# A nanobody against an Ostreococcus histidine-containing phosphotransfer protein

The target is a histidine-containing phosphotransfer protein from Ostreococcus, and the binder is a 125-residue nanobody. All structures and binding effects here are computed, not measured.

Target sequence: MPGGSKSARGVAKPEEDGDADKEEETLEKLEARVKDEKDEALMAELLAMEKIAFDPTNTLLNRGQFNELLDLQTETEPDFMQEIVDMYCDDSHTMLDELKGILTEAEKRTTSGYDAARATLHKLRGASSTLGAEGIQNVCESIREAIVSESVDAMVKGPGSLEELENRLNELKTFLKKYVCVARECTVRKLAR

Starting nanobody: QVQLVETGGGLVQTGGSLRLSCKASGRAADANTMGWFRQAPGKERDFVAKITRHSGSTTYADSVKGRFTISRDNASNMVYLLMNNLKPEDTAVYYCAAKGLGLKSLRIPESYDYWGQGTQVTVSS

Co-folded model of the target and the binder:
Amino acid sequence: MPGGSKSARGVAKPEEDGDADKEEETLEKLEARVKDEKDEALMAELLAMEKIAFDPTNTLLNRGQFNELLDLQTETEPDFMQEIVDMYCDDSHTMLDELKGILTEAEKRTTSGYDAARATLHKLRGASSTLGAEGIQNVCESIREAIVSESVDAMVKGPGSLEELENRLNELKTFLKKYVCVARECTVRKLAR
Amino acid sequence: QVQLVETGGGLVQTGGSLRLSCKASGRAADANTMGWFRQAPGKERDFVAKITRHSGSTTYADSVKGRFTISRDNASNMVYLLMNNLKPEDTAVYYCAAKGLGLKSLRIPESYDYWGQGTQVTVSS
Repeated sequence: MPGGSKSARGVAKPEEDGDADKEEETLEKLEARVKDEKDEALMAELLAMEKIAFDPTNTLLNRGQFNELLDLQTETEPDFMQEIVDMYCDDSHTMLDELKGILTEAEKRTTSGYDAARATLHKLRGASSTLGAEGIQNVCESIREAIVSESVDAMVKGPGSLEELENRLNELKTFLKKYVCVARECTVRKLAR
Repeated sequence: QVQLVETGGGLVQTGGSLRLSCKASGRAADANTMGWFRQAPGKERDFVAKITRHSGSTTYADSVKGRFTISRDNASNMVYLLMNNLKPEDTAVYYCAAKGLGLKSLRIPESYDYWGQGTQVTVSS
């Protein structure tokens, strides 16, 4: 029977973040789970992650470029991708902090500040190209264009800005940390993709 | 100007322990990857360990895994190498090294931009 009455009272939400059953999987827990997992389940997990990451309507990772790197990982050199991903995550953290320190502070938006920001964008774009991270490359170019037009709003907020750059980097880092762990184990076990 | 200074080397008996320290200054203090290399007499400079700035991710040469531990303190610009269960083949000059930005092999000396003068470690039988 539709009573029709609106529920005007919000039940006070419990601490949704504190009550959520989704746990952050630590690197240690991920590594342990992956080592115990069956071959078929590992391959299914890898393929599911690849379906999302390489979806042609998605700009997270380019399949061809990323797989060129992955092909260098072998059962006798199984940590190759982990080392690349660790460097990328660490370097991009520094570069994002540098960009924020320049572009979000009016005193830093000088000729020399913009020169430094463009140099940092160039480095980030190059590292992202190596991985095939097309969305990040595109945002780096958008921020460069915002600097040329001196549009502070376009630099900082909204599509093609530092805000989008940070969101895309966080998304990519989360994906890469999990992916390389699963891919490493598949490589060690000599599983076919 | 020297931007990495190693300390803590010396003579130790087989099975003993040493802790090396490396103080970074100048541009080396901003490095994202810090590492230790070693050079035994008549040999090339070989990778020992590395650690990244933000995540603290570590990698070790196979010959030292389980015996050596690299760590860093970003606030004090220090990098450490704790060496346990030392063996005569660990005898070498140990170098601290720092690498700036860029996706480069961490296991070869050519990837590192800054180097210390080295500290001697001698492990007696």

Numbering runs sequentially along each chain, without an antibody scheme.

The starting design sits on an acidic, helical surface. Its CDR1 and CDR2 loops hydrogen-bond around target Asp86, Asp90, Asp91 and Thr94. CDR3 lays leucines against target Met87, Tyr88 and Met95, and forms a salt bridge with Glu83. Each mutant makes one replacement in the template, meaning the best design so far.

## CDR3 and CDR1 along the target helix

Gly102→Ser changes a CDR3 residue whose backbone hydrogen-bonds to target Asp91. The predicted hold on the target is far looser. No reliable bound arrangement emerges, so contacts cannot explain the loss.

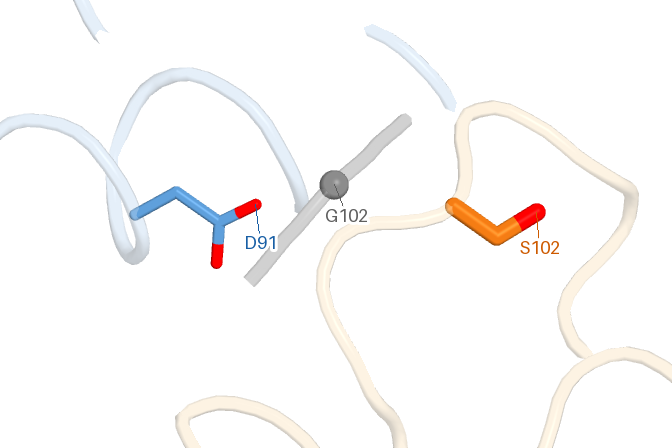
Gly102→Ser beside Asp91, with the old side chain gray, the new one orange and target residues blue. The close-ups each come from a single predicted structure, whose polar contacts are dashed; the text follows the consensus of the predictions, so the two can differ.

Leu106→Pro replaces a CDR3 side chain resting against target Met87. Predicted affinity improves greatly, and this mutant becomes the template. Proline keeps the Met87 contact, while binder Thr59 gains a hydrogen bond to target Glu83. The ring restricts the backbone and may steady the loop in its binding shape.

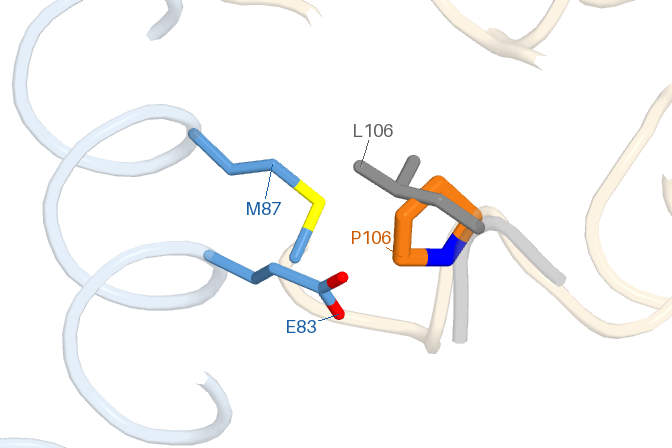
Leu106→Pro with target Glu83 and Met87.

Leu103→Arg alters the CDR3 residue nestled among target Met87, Tyr88, Ala127 and Thr130. With it in the template, computed binding declines steeply, and the complex cannot be placed with confidence. A long, charged side chain probably suits this largely nonpolar pocket poorly.

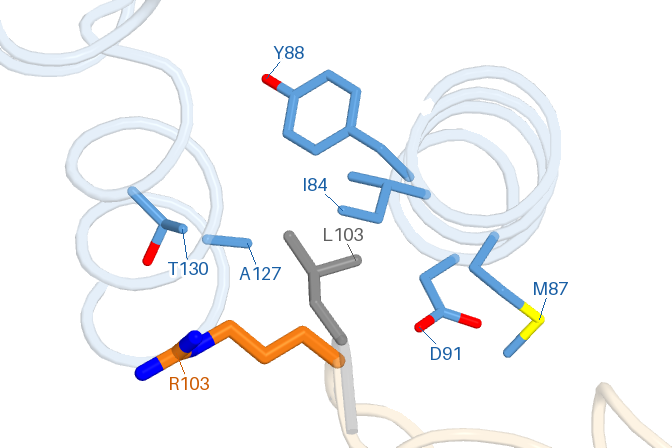
Leu103→Arg among target Ile84, Met87, Tyr88, Asp91, Ala127 and Thr130.

Asn32→Lys, in CDR1, replaces an amide that hydrogen-bonds to target Asp91, Thr94 and the Asp90 backbone. Versus the template, it is predicted to bind far worse, with no dependable binding geometry. Although lysine complements the nearby acids, it likely cannot reproduce asparagine's short-range donor and acceptor bonds.

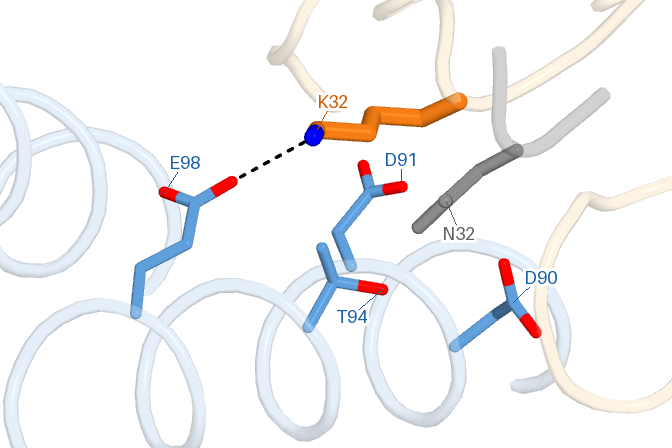
Asn32→Lys near target Asp90, Asp91, Thr94 and Glu98.

Leu101→Phe enlarges a CDR3 side chain lying against target Asp91 and Met95. The modelled interface binds about as well as before, so leucine stays. The ring meets target Lys123 instead, and binder Gly102 loses its Asp91 bond. New contacts, including binder Leu103 with target Ile84, may compensate.

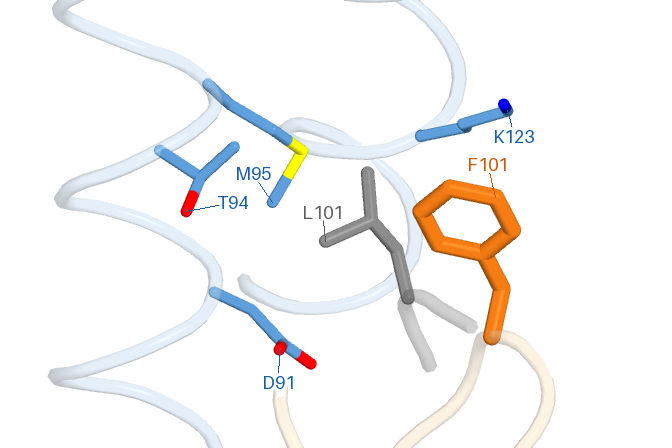
Leu101→Phe with target Asp91, Thr94, Met95 and Lys123.

## CDR2 and the middle of CDR3

Ser57→Ala removes a CDR2 hydroxyl that touches and hydrogen-bonds to target Asp86. The expected hold is tighter, and the replacement is carried forward. Alanine still touches Asp86, which now forms a salt bridge with binder Lys50. Removing the hydroxyl may free the carboxylate for this charged partner.

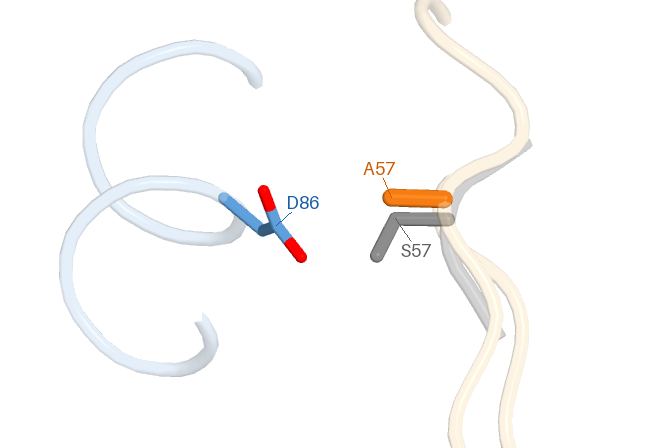
Ser57→Ala beside target Asp86.

Gly100→Glu adds an acid at a CDR3 position with no persistent target contact. Predicted affinity is maintained, and the template keeps glycine. Glutamate also finds no lasting partner, which probably explains why its charge is tolerated.

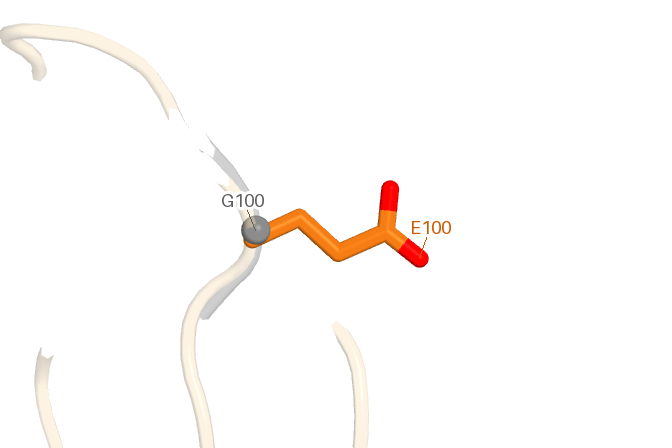
Gly100→Glu, with no target residue close enough to be drawn.

Gly102→Tyr puts a ring on the backbone that bonds to target Asp91. Once it is introduced, modelled binding declines. That bond disappears, and binder Leu101 leaves target Asp91 and Met95, although binder Thr33 reaches target Met87. The ring seems to unseat this stretch of loop.

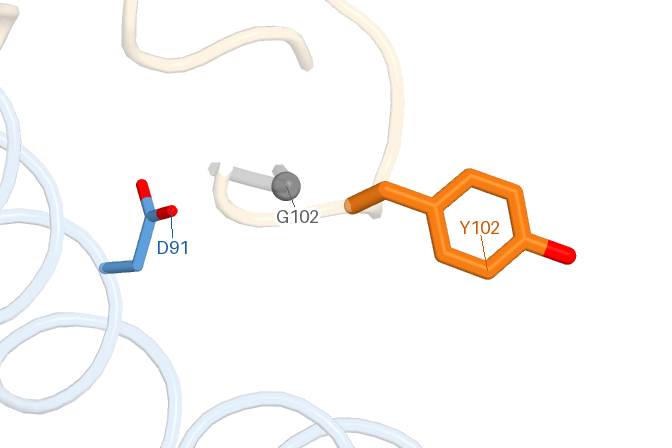
Gly102→Tyr near target Asp91.

Leu101→Val shortens the side chain touching target Asp91 and Met95. It is predicted to bind as well as the template, and is not adopted. Valine makes no lasting contact and the Gly102 bond is lost, while binder Arg107 gains a salt bridge to target Asp79. As with phenylalanine, adjustments elsewhere appear to offset the losses.

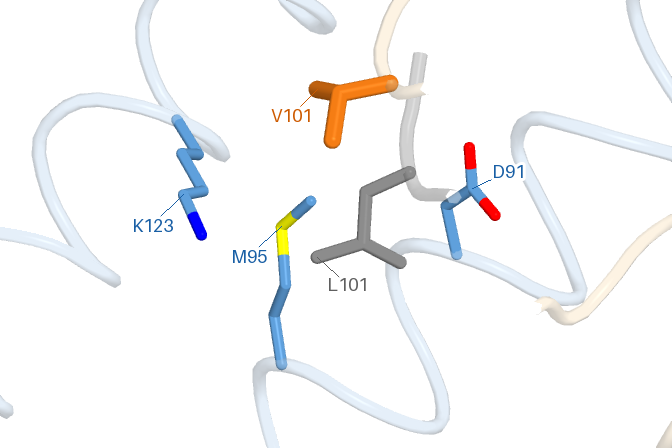
Leu101→Val with target Asp91, Met95 and Lys123.

Ser55→Glu changes a CDR2 residue whose backbone bonds to target Asp90. The computed interface binds better, making this the new template. Glutamate trades that bond for a salt bridge with target Lys177, the likely source of the gain. Binder Arg107 also pairs with target Asp79, though binder Asn32 loses its Asp91 bond and framework Lys65 approaches the like-charged target Arg184.

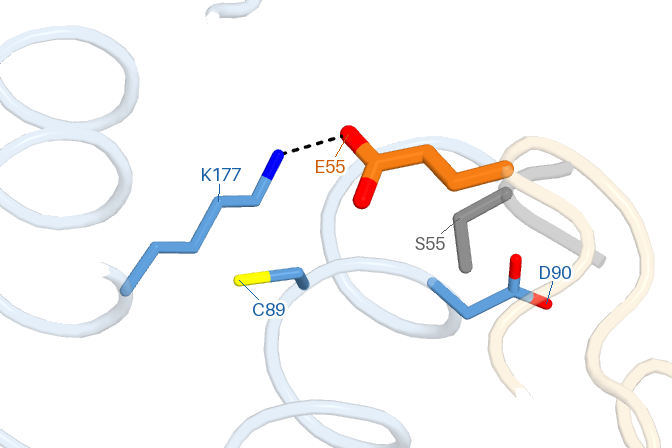
Ser55→Glu with target Cys89, Asp90 and Lys177.

## Around target Asp90 and Asp91

Asn32→Tyr replaces an amide now bonded to target Thr94 and to both the backbone and side chain of Asp90. The predicted hold is much looser. Tyrosine lies against target Asp91, Thr94 and Met95 and bonds to Glu98, but the original bonds vanish, as does the one from binder His54 to Thr94. Its bulk probably disrupts the polar network.

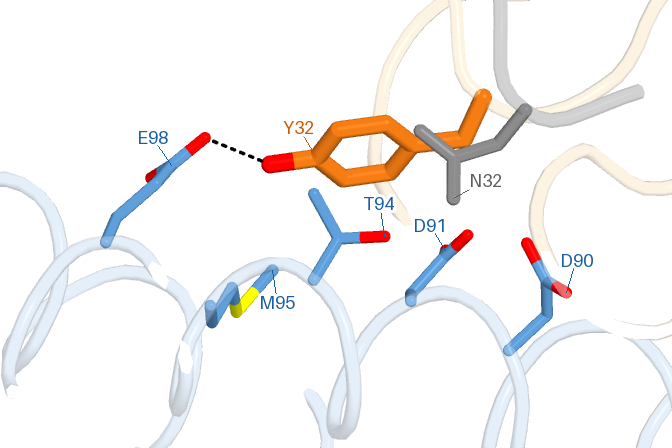
Asn32→Tyr with target Asp90, Asp91, Thr94, Met95 and Glu98.

Asn32→His offers a smaller ring at the same Asp90 and Thr94 site. Expected affinity worsens. Histidine bonds to both target residues but misses the Asp90 backbone, and binder Leu101 loses target Thr94 and Met95. Similar polarity apparently cannot substitute for asparagine's shape.

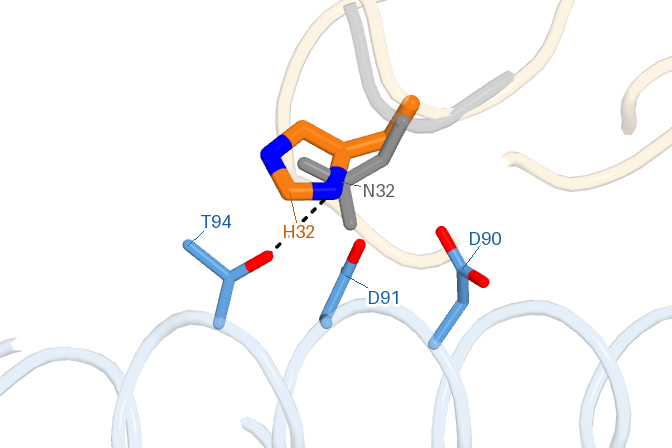
Asn32→His with target Asp90, Asp91 and Thr94.

Glu55→Asp shortens the acid paired with target Lys177. With this replacement, predicted binding holds steady, and glutamate is retained. The salt bridge survives, suggesting that charge matters more than length here.

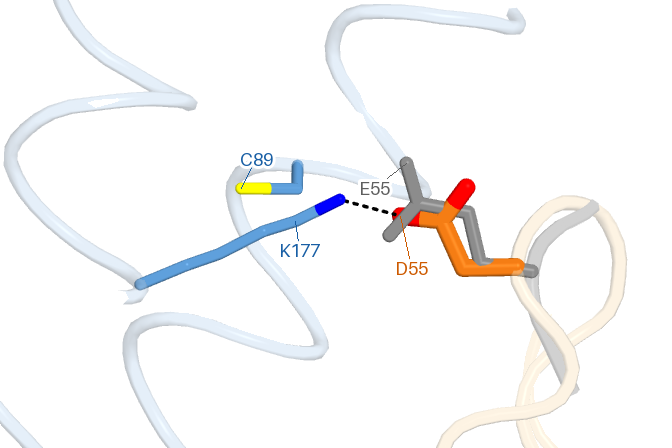
Glu55→Asp with target Cys89 and Lys177.

Gly102→Asp places an acid at the backbone contact with target Asp91. Versus the template, it binds equally well in the model and is not carried forward. The backbone bond persists, and binder Asn32 shifts a bond from target Asp90 to Asp91. Glycine is evidently not essential, but the contacts do not explain why aspartate is tolerated and the smaller serine is not.

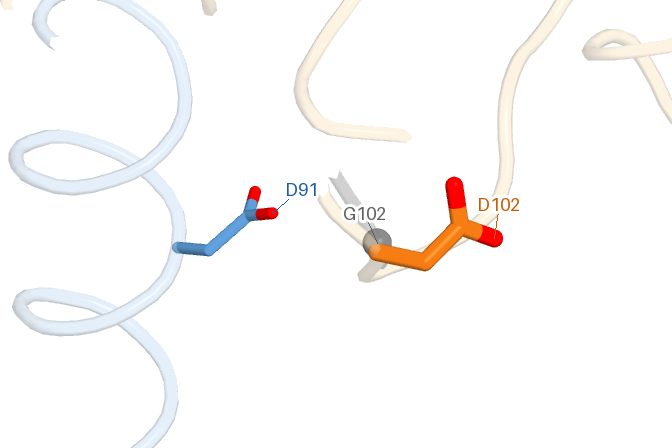
Gly102→Asp beside target Asp91.

## From target Asp79 to Thr94

Arg107→Ser removes the CDR3 charge that bridges target Asp79 and Glu83. The interface is predicted to bind worse. Serine reaches neither acid, and binder Lys50 pairs with Glu83. That single bridge apparently cannot make up for arginine's two.

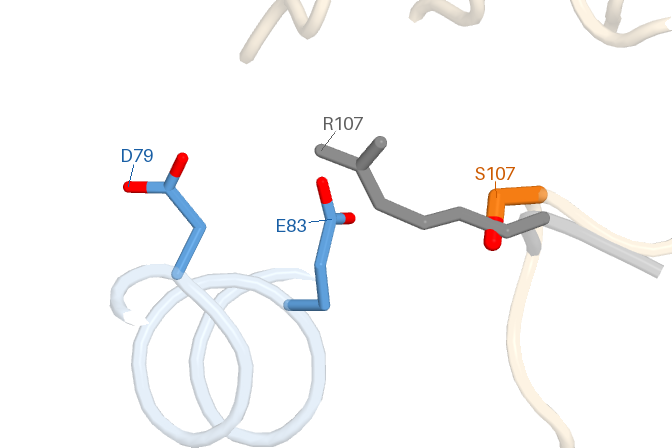
Arg107→Ser with target Asp79 and Glu83.

Pro106→Leu restores the starting residue where proline touches target Glu83 and Met87. The computed hold is looser. Leucine touches the same two residues, supporting the idea that proline contributes through loop shape.

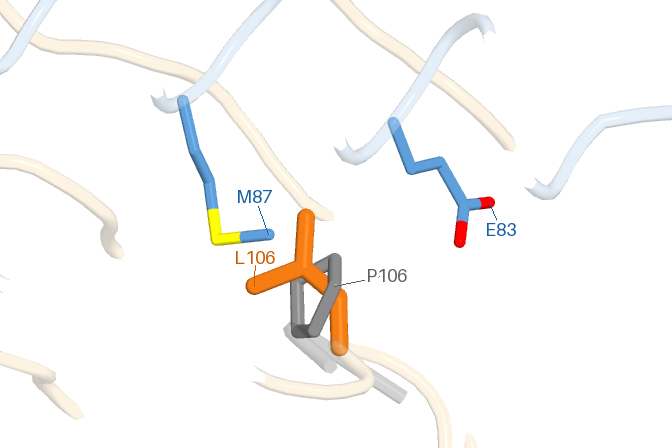
Pro106→Leu with target Glu83 and Met87.

His54→Thr replaces a CDR2 residue that lies against target Asp90 and His93, bonds to Thr94, and binds Asp90 through its backbone. Predicted affinity worsens. Threonine keeps the backbone bond and His93 contact and adds a bond to Asp90, but seems too short to reach Thr94.

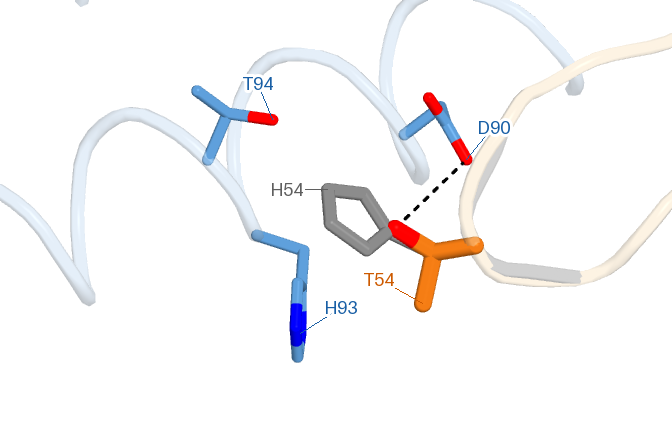
His54→Thr with target Asp90, His93 and Thr94.

Asn32→Thr puts a short, branched side chain in place of the amide bonded to target Asp90 and Thr94. When it enters the template, modelled binding declines. Threonine bonds only to target Asp91, probably because one hydroxyl cannot span the partners that the amide does.

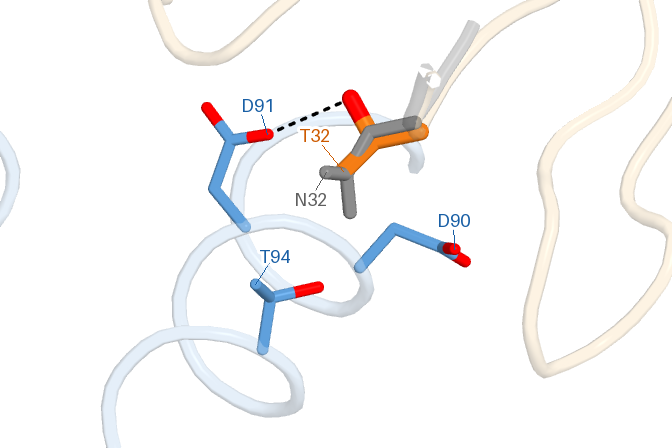
Asn32→Thr with target Asp90, Asp91 and Thr94.

## The resulting interface

The best design overall combines Ser55→Glu, Ser57→Ala and Leu106→Pro. It is predicted to bind far better than the starting design, with a confidently modelled interface.

Final nanobody: QVQLVETGGGLVQTGGSLRLSCKASGRAADANTMGWFRQAPGKERDFVAKITRHEGATTYADSVKGRFTISRDNASNMVYLLMNNLKPEDTAVYYCAAKGLGLKSPRIPESYDYWGQGTQVTVSS

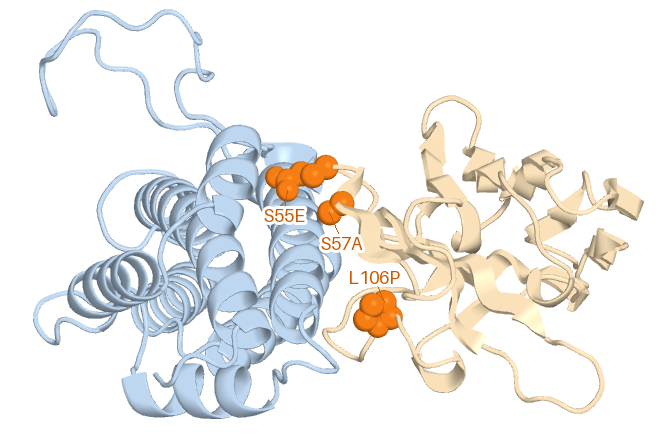
The whole final complex, with the target pale blue, the binder pale orange and side chains that differ from the start as orange spheres.

The predictions favor a compact polar network around target Asp90 and Thr94, supplied by binder Asn32 and His54. They favor nonpolar Leu103 in the pocket by target Met87 and Tyr88, with Pro106 alongside. Charges do best with specific partners: binder Arg107 with target Asp79 and Glu83, and either acid at binder position 55 with target Lys177. A small nonpolar Ala57 appears to leave target Asp86 available to binder Lys50.

Binder positions 100 and 101 tolerate the replacements tried, while 102 accepts glycine or aspartate, both of which keep the backbone bond to target Asp91. The predictions argue against serine or tyrosine at 102, arginine at 103, shortening His54 or Arg107, and all four alternatives to Asn32.